# A minibinder on an Rrf2 family regulator

The starting design, a 94-residue minibinder, laid its four-stranded sheet against an Rrf2 family transcriptional regulator from a Hydrogenedentes bacterium. All structures and binding effects described here were computed, and none was measured in a laboratory.

Target sequence: MNFYSGDQMEYSLYSIWFPNFRRIAEMFSNTTIVAIQCVLLIAKIQKDKPIPHETLSQHIDISASYLSKILTTLVKSGILIAHRGPSGGFTLSTPPELITLLDIVEACEGKILGDYCSDTNDLEKVCNYHRAMLEVRTSLIKTLKKWDVKRLLEKPLPHKDIYDKVNCKMKCLNTERKNYITPTRNFK

Starting binder: SSEIQKVYEKVLEVIKESGVDVNVDELAKVVPESLSEMQDALNEEFEKVSPDKDARVAESGGKVYWVKFRMSPSRTQTNIKVDGDKLDVTVTKN

Modelled complex:
Amino acid sequence: MNFYSGDQMEYSLYSIWFPNFRRIAEMFSNTTIVAIQCVLLIAKIQKDKPIPHETLSQHIDISASYLSKILTTLVKSGILIAHRGPSGGFTLSTPPELITLLDIVEACEGKILGDYCSDTNDLEKVCNYHRAMLEVRTSLIKTLKKWDVKRLLEKPLPHKDIYDKVNCKMKCLNTERKNYITPTRNFK
Amino acid sequence: SSEIQKVYEKVLEVIKESGVDVNVDELAKVVPESLSEMQDALNEEFEKVSPDKDARVAESGGKVYWVKFRMSPSRTQTNIKVDGDKLDVTVTKN
């Protein structure tokens, strides 16, 4: 949908939003979104050294204890490696092209649409609603498998022309503040 | 190349030992010459079993080869690192 002029569309959407009603149904939990942010940030910054917890905290605005829980989940799932000692921190366990959105989502959420037959292939015996949900699940899995960390980092941030106009959940990947700066108009 | 084929042979041995329900005999018929061909061969057979299964391959520094495959249920993931004659296999479950 085209923004009319973003302001009017945003105002209209704001007037129908009910902040106390409930969160907008998000495909993934906040834990999963932060996990994606952590993995992408580590991949973006990581060269030869583990990334300390404090470095992640500087970019991701959540409590230190919540961040620690998420990092622990990612280590237990085998996506990250935790390194001890004064040069310690976190690294990816494999090259970034081996880590997909599916890996991260399942580490945080478990089986996607798990109650709808991930363990059965006998489509002839399930009801059609069950079969329809399997099709939804299959499509979602296929899409999440296509998006690996390396591919996501090919364009980690929105284009500068719309950066201030969009609420991108991955803006924490801006490791240089230049992307926050609105261009100054020069007269002459 | 012969290095890619040696890596592939090691990967097939790991798959066989892991108990993944995939047709290893069909995989053994393929002679991949690139990482892309290896990944495609693995995924052709993995996707026949379940949409949850996939394999991804990568190379680091021209000498280290990485293969990851997921098993159904998606609680288990096998990471294979081949560095010359060294073979490191890590199995992780959520």

The binder's first two strands crossed the target from Thr94 to Glu106. The loop before strand 1 lay near the target's Arg137 and Lys145, while the binder's tail rested by the target's Ser77 and Gly78. Each round made replacements in the incumbent, the best design up to that point, and was judged against it.

## The sheet and its flanking loops

Round 1 tried Arg56Ser/Thr92Glu. In strand 1, Arg56 had hydrogen-bonded to the target's backbone at Glu97 and Lys145 and paired with its Asp148; in strand 4, Thr92 had rested on the target's Ser77 and Gly78. Once these replacements were introduced, the binder was predicted to bind far more weakly. No reliable pose emerged, and either change could have been responsible.

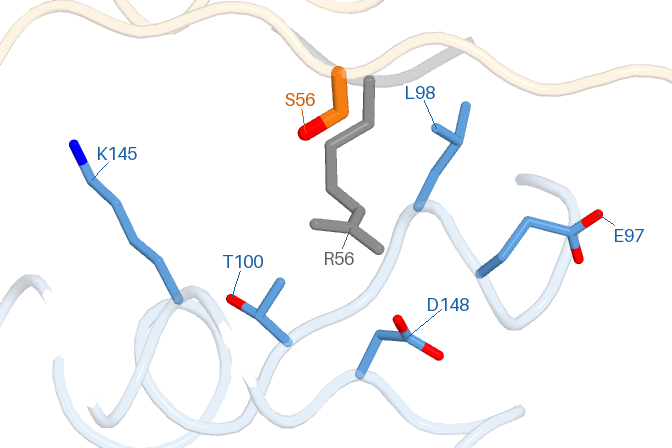
Arg56Ser near target Glu97, Lys145 and Asp148, with the old side chain gray, the new one orange and target residues blue. Each close-up shows one of several predicted models, with close polar atoms joined by dashes; a bond that most other predictions lack is treated as absent in the text.

Round 2 tried Lys53Ser/Ser60Thr. Loop residue Lys53 had made a backbone hydrogen bond to the target's Lys145, and Ser60 in strand 1 had only grazed the target's Pro95. The pair seemed to enhance predicted affinity and was carried forward. Ser53 kept the backbone bond, and Thr60 packed on Pro95 as the binder's Ala58 left it. Threonine's extra methyl may have suited the proline ring, though neither replacement was tested alone.

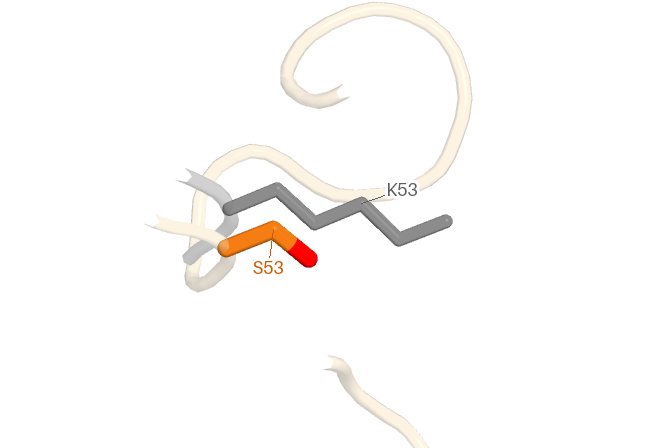
Lys53Ser, with no target residue close enough to draw.

Round 3 tried Arg70Glu in strand 2, where the arginine had formed salt bridges with the target's Asp103 and Glu106. With this replacement, predicted binding weakened. The pose shifted, Glu70 paired with the target's Lys145, and the binder's Asp52 lost its bridge to the target's Arg137. The acidic patch probably disfavored another negative charge.

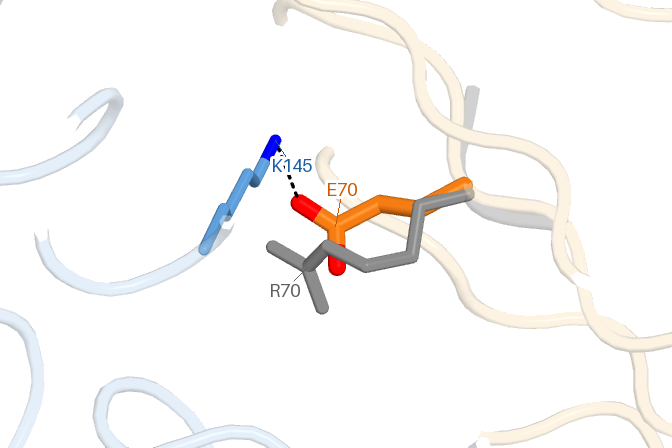
Arg70Glu and target Lys145, with the old binder laid onto the new pose.

Round 4 tried Arg75Gln/Asn94Glu. Arg75 in strand 3 had hydrogen-bonded to the target's Glu106 backbone, and the terminal Asn94 had touched the target's Ser77 and Ala107. The computed verdict was a probably worse binder. Gln75 lay against the target's Lys111, and Glu94 sat near Glu106. Charge repulsion and the lost hydrogen bond were both plausible causes.

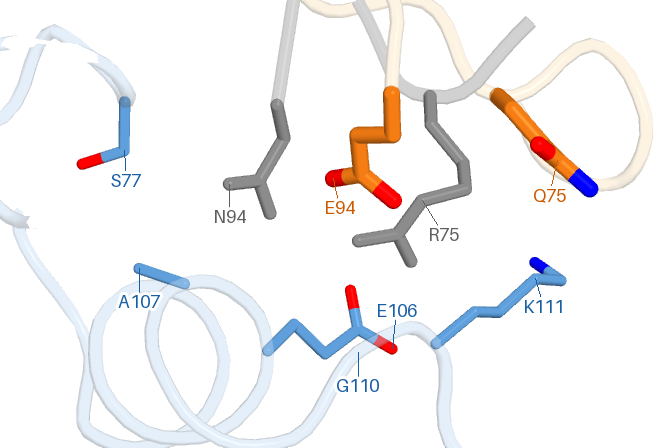
Arg75Gln/Asn94Glu among target Ser77, Glu106, Ala107, Gly110 and Lys111.

## Strand 1 and the loop before it

Round 5 tried Asp54Tyr. This strand 1 aspartate had touched the target's Lys145 while lying close to the like-charged Asp103. Once tyrosine was introduced, the design became a tighter binder in the prediction, and the new incumbent. Tyr54 packed on the target's Thr100, Leu102 and Lys145 and hydrogen-bonded to Thr100 and Asp103. It likely relieved repulsion while adding both nonpolar and polar contact.

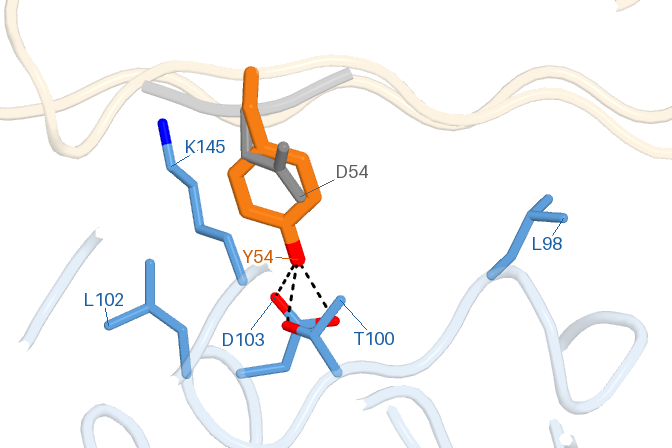
Asp54Tyr beside target Thr100, Leu102, Asp103 and Lys145.

Round 6 tried Ala58Leu in strand 1, where alanine had sat against the target's Glu97. The replacement seemed to diminish predicted affinity sharply. The variant had no dependable pose, suggesting that the sheet lay too close to the target here to admit a leucine.

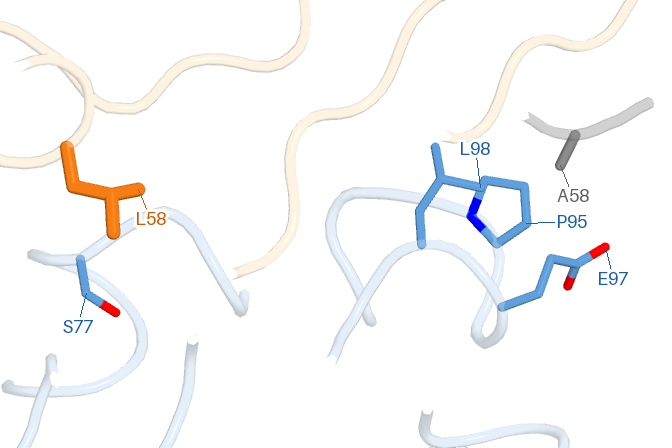
Ala58Leu laid onto the earlier pose, near target Pro95, Glu97 and Leu98.

Round 7 tried Asp52Tyr/Tyr54Arg. Loop residue Asp52 had bridged to the target's Arg137, close to Glu106, and Tyr54 had packed and hydrogen-bonded around the target's Thr100. With this pair, modelled binding weakened. Tyr52 reached the target's Lys111, Ile112 and Ile141, while Arg54 paired with the target's Asp103 and Glu106. These new contacts apparently did not repay the old ones.

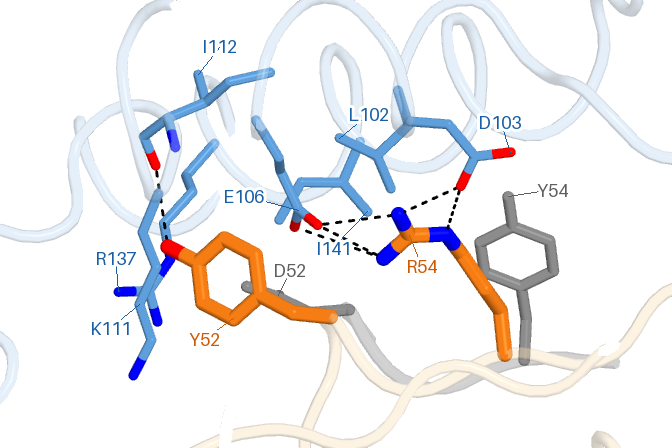
Asp52Tyr/Tyr54Arg near target Asp103, Glu106, Lys111, Arg137 and Ile141.

Round 8 tried Asp52His/Thr92Asp, again altering the partner of the target's Arg137 and the threonine on its Ser77 and Gly78. The predictions marked this as probably a much worse binder. It found no convincing pose. The missing salt bridge, the new charge at position 92, or both might have been the cause.

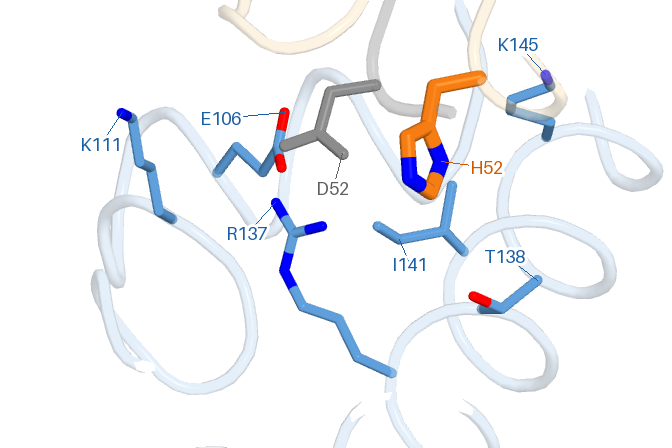
Asp52His near target Glu106, Arg137 and Ile141.

Round 9 tried Asp52Trp/Lys68Ile. Asp52 had paired with the target's Arg137, and Lys68 in strand 2 had bound the target's Leu98 backbone and Asp103. Once both were replaced, the binder was expected to be far weaker. Trp52 spread over the target's Lys111, Ile112, Arg137 and Ile141, but Ile68 kept only packing on Leu98. Greasy contact seemed a poor trade for the polar bonds, although the two effects could not be separated.

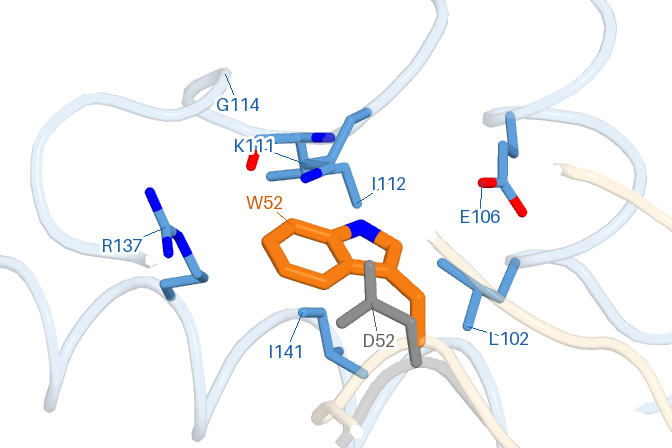
Asp52Trp among target Lys111, Ile112, Arg137 and Ile141.

## The tail and the residues facing Asp103

Round 10 tried Asn94Trp at the binder's last residue, which had touched the target's Ser77. The replacement seemed to raise computed affinity, and this design became the incumbent. Trp94 packed on the same serine, perhaps covering it more fully with its broad ring. Nearby, the binder's Arg70 gave up its bridge to the target's Glu106 and bonded to the Ser77 backbone.

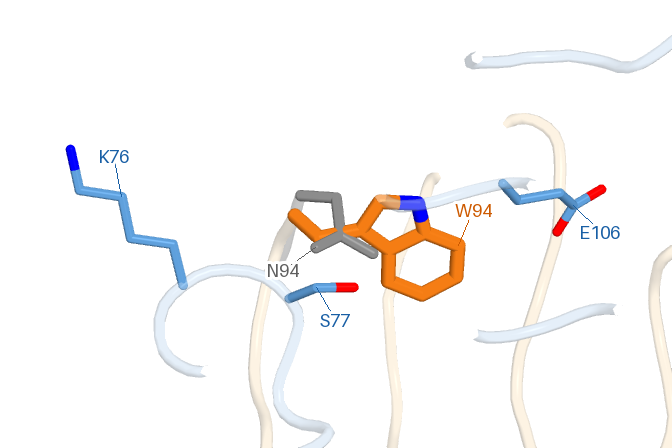
Asn94Trp beside target Lys76, Ser77 and Glu106.

Round 11 tried Lys68Arg, at the lysine linking the target's Leu98 backbone and Asp103. With arginine, predicted binding weakened. Arg68 kept those links, though the binder's Arg70 lost a hydrogen bond to the Asp103 backbone. The contacts did not clearly explain the result; the bulkier tip may have fitted less well.

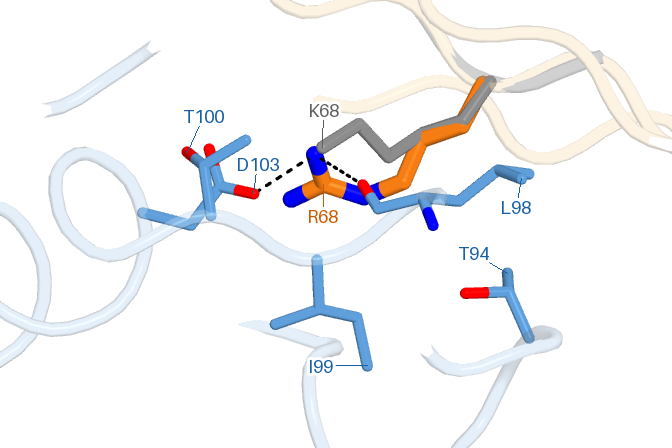
Lys68Arg near target Leu98, Thr100 and Asp103.

Round 12 tried Tyr54Phe, removing the hydroxyl that had bonded to the target's Thr100 and Asp103. By prediction, this was probably a worse binder. Phe54 still packed on the target's Thr100, Leu102 and Lys145, so the hydroxyl itself appeared to contribute.

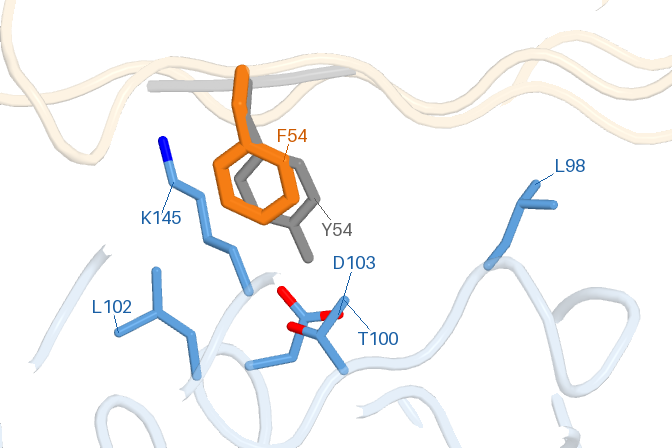
Tyr54Phe beside target Thr100, Leu102, Asp103 and Lys145.

Round 13 tried Arg70Ala. By then the arginine hydrogen-bonded to the target's Ser77 and Asp103 and formed a salt bridge with the latter. Once alanine was introduced, the modelled binder was neither appreciably tighter nor weaker, and the incumbent stayed. Ala70 scarcely reached Asp103, while the binder's Trp94 gained contact with the target's Ala107. Arginine's bonds apparently added little net benefit, so round 3 more likely reflected the arrival of an acid than the loss of a base.

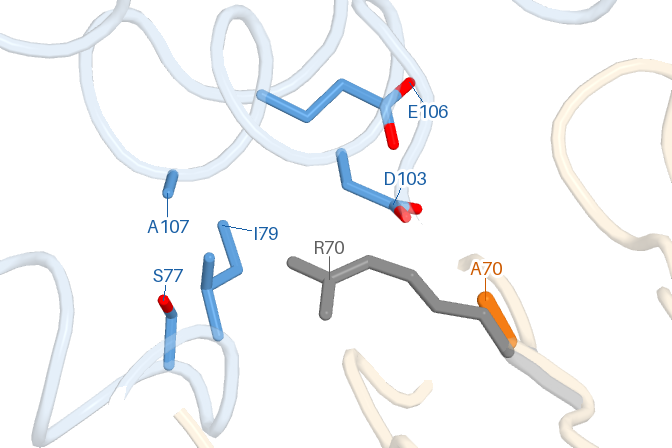
Arg70Ala near target Ser77, Asp103, Glu106 and Ala107.

## Along the strands

Round 14 tried Arg56Glu, reversing the charge that had engaged the target's Asp148 and the backbone of its Glu97 and Lys145. This seemed to cut predicted affinity severely. Glu56 made only glancing contact, and the binder's Glu47 and Pro51 lost their bonds to Lys145. Glutamate could neither donate hydrogen bonds to backbone carbonyls nor pair with an aspartate, which probably explained the loss.

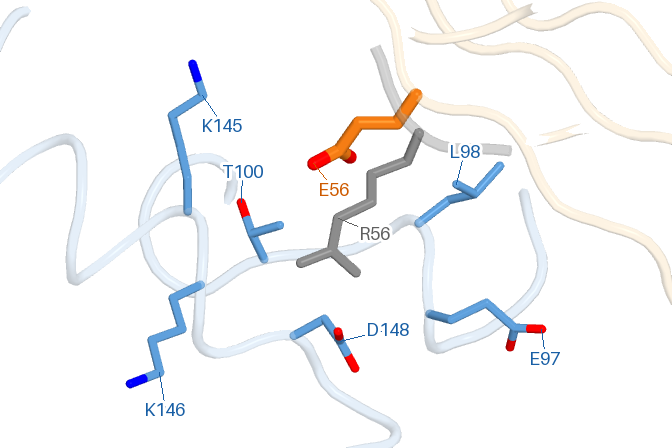
Arg56Glu near target Glu97, Lys145 and Asp148.

Round 15 tried Val67Leu in strand 2, where valine had merely brushed the target's Leu98. With leucine, computed binding weakened. Leu67 was just as peripheral, so direct contacts offered no explanation. Valine's preference for strands may have mattered.

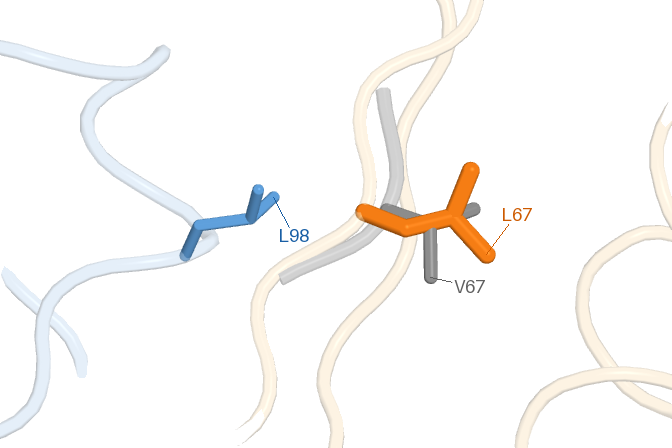
Val67Leu near target Leu98.

Round 16 tried Thr92Gly, removing the side chain that had rested on the target's Gly78. The prediction pointed to a much worse binder. Gly92 held no lasting contact, and the pose moved. Threonine, uncharged and well suited to a strand, probably helped seat this edge of the sheet, consistent with rounds 1 and 8.

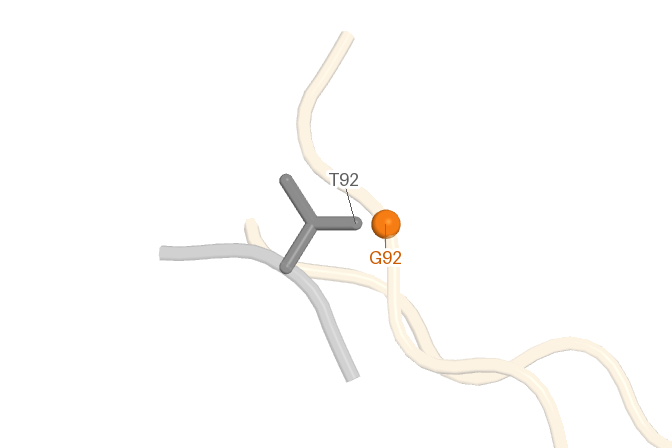
Thr92Gly with the old binder laid onto the new pose and no target residue close enough to draw.

Round 17 tried Arg70Trp at the arginine spanning the target's Ser77 and Asp103. Once tryptophan was introduced, predicted binding became far weaker. Trp70 hydrogen-bonded to the target's Glu106 instead. Since alanine had been tolerated, the rigid ring's bulk was a likelier problem than the missing arginine.

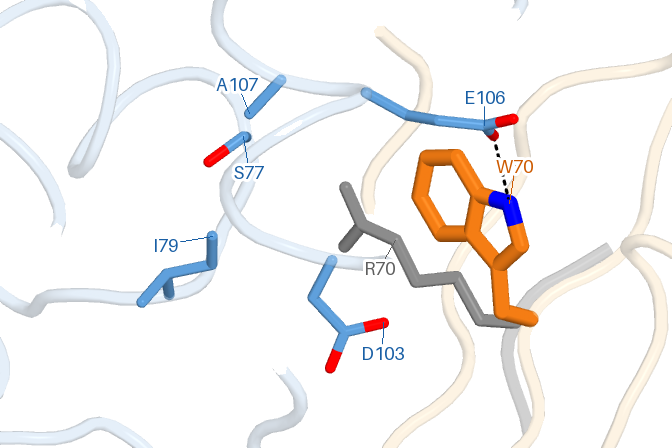
Arg70Trp among target Ser77, Ile79, Asp103 and Glu106.

## The whole interface

The best design was the incumbent from round 10, carrying Lys53Ser/Asp54Tyr/Ser60Thr/Asn94Trp. It had a confidently modelled interface and was predicted to bind far better than the start.

Final binder: SSEIQKVYEKVLEVIKESGVDVNVDELAKVVPESLSEMQDALNEEFEKVSPDSYARVAETGGKVYWVKFRMSPSRTQTNIKVDGDKLDVTVTKW

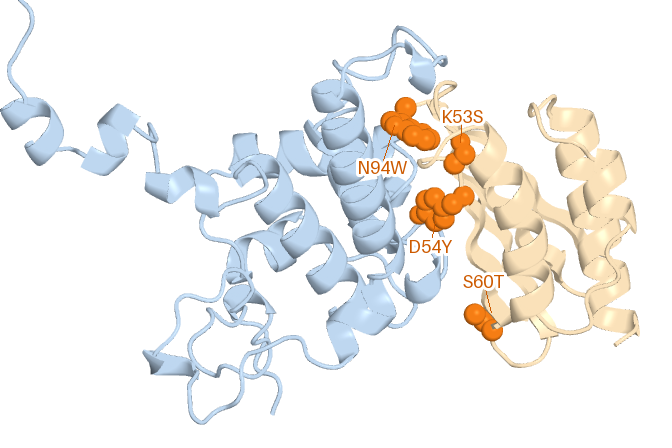
The final complex, with the target pale blue, the binder pale orange and the side chains changed from the start as orange spheres.

The predictions favored a binder with arginine at 56 to engage the target's backbone and Asp148, and tyrosine at 54 to pack on the target's Leu102 and bond to its Thr100 and Asp103. They preferred lysine at 68, a small residue at 58, valine at 67, threonine at 92 and tryptophan at 94 against the target's Ser77. Ser53 and Thr60 were supported only as a pair, and Asp52, opposite the target's Arg137, only by combined replacements.

Binder position 70 accepted arginine or alanine. The changes to avoid, on these predictions, were acids facing the target's Asp103, Glu106 or Asp148, bulky side chains at binder positions 58 and 70, and glycine at 92.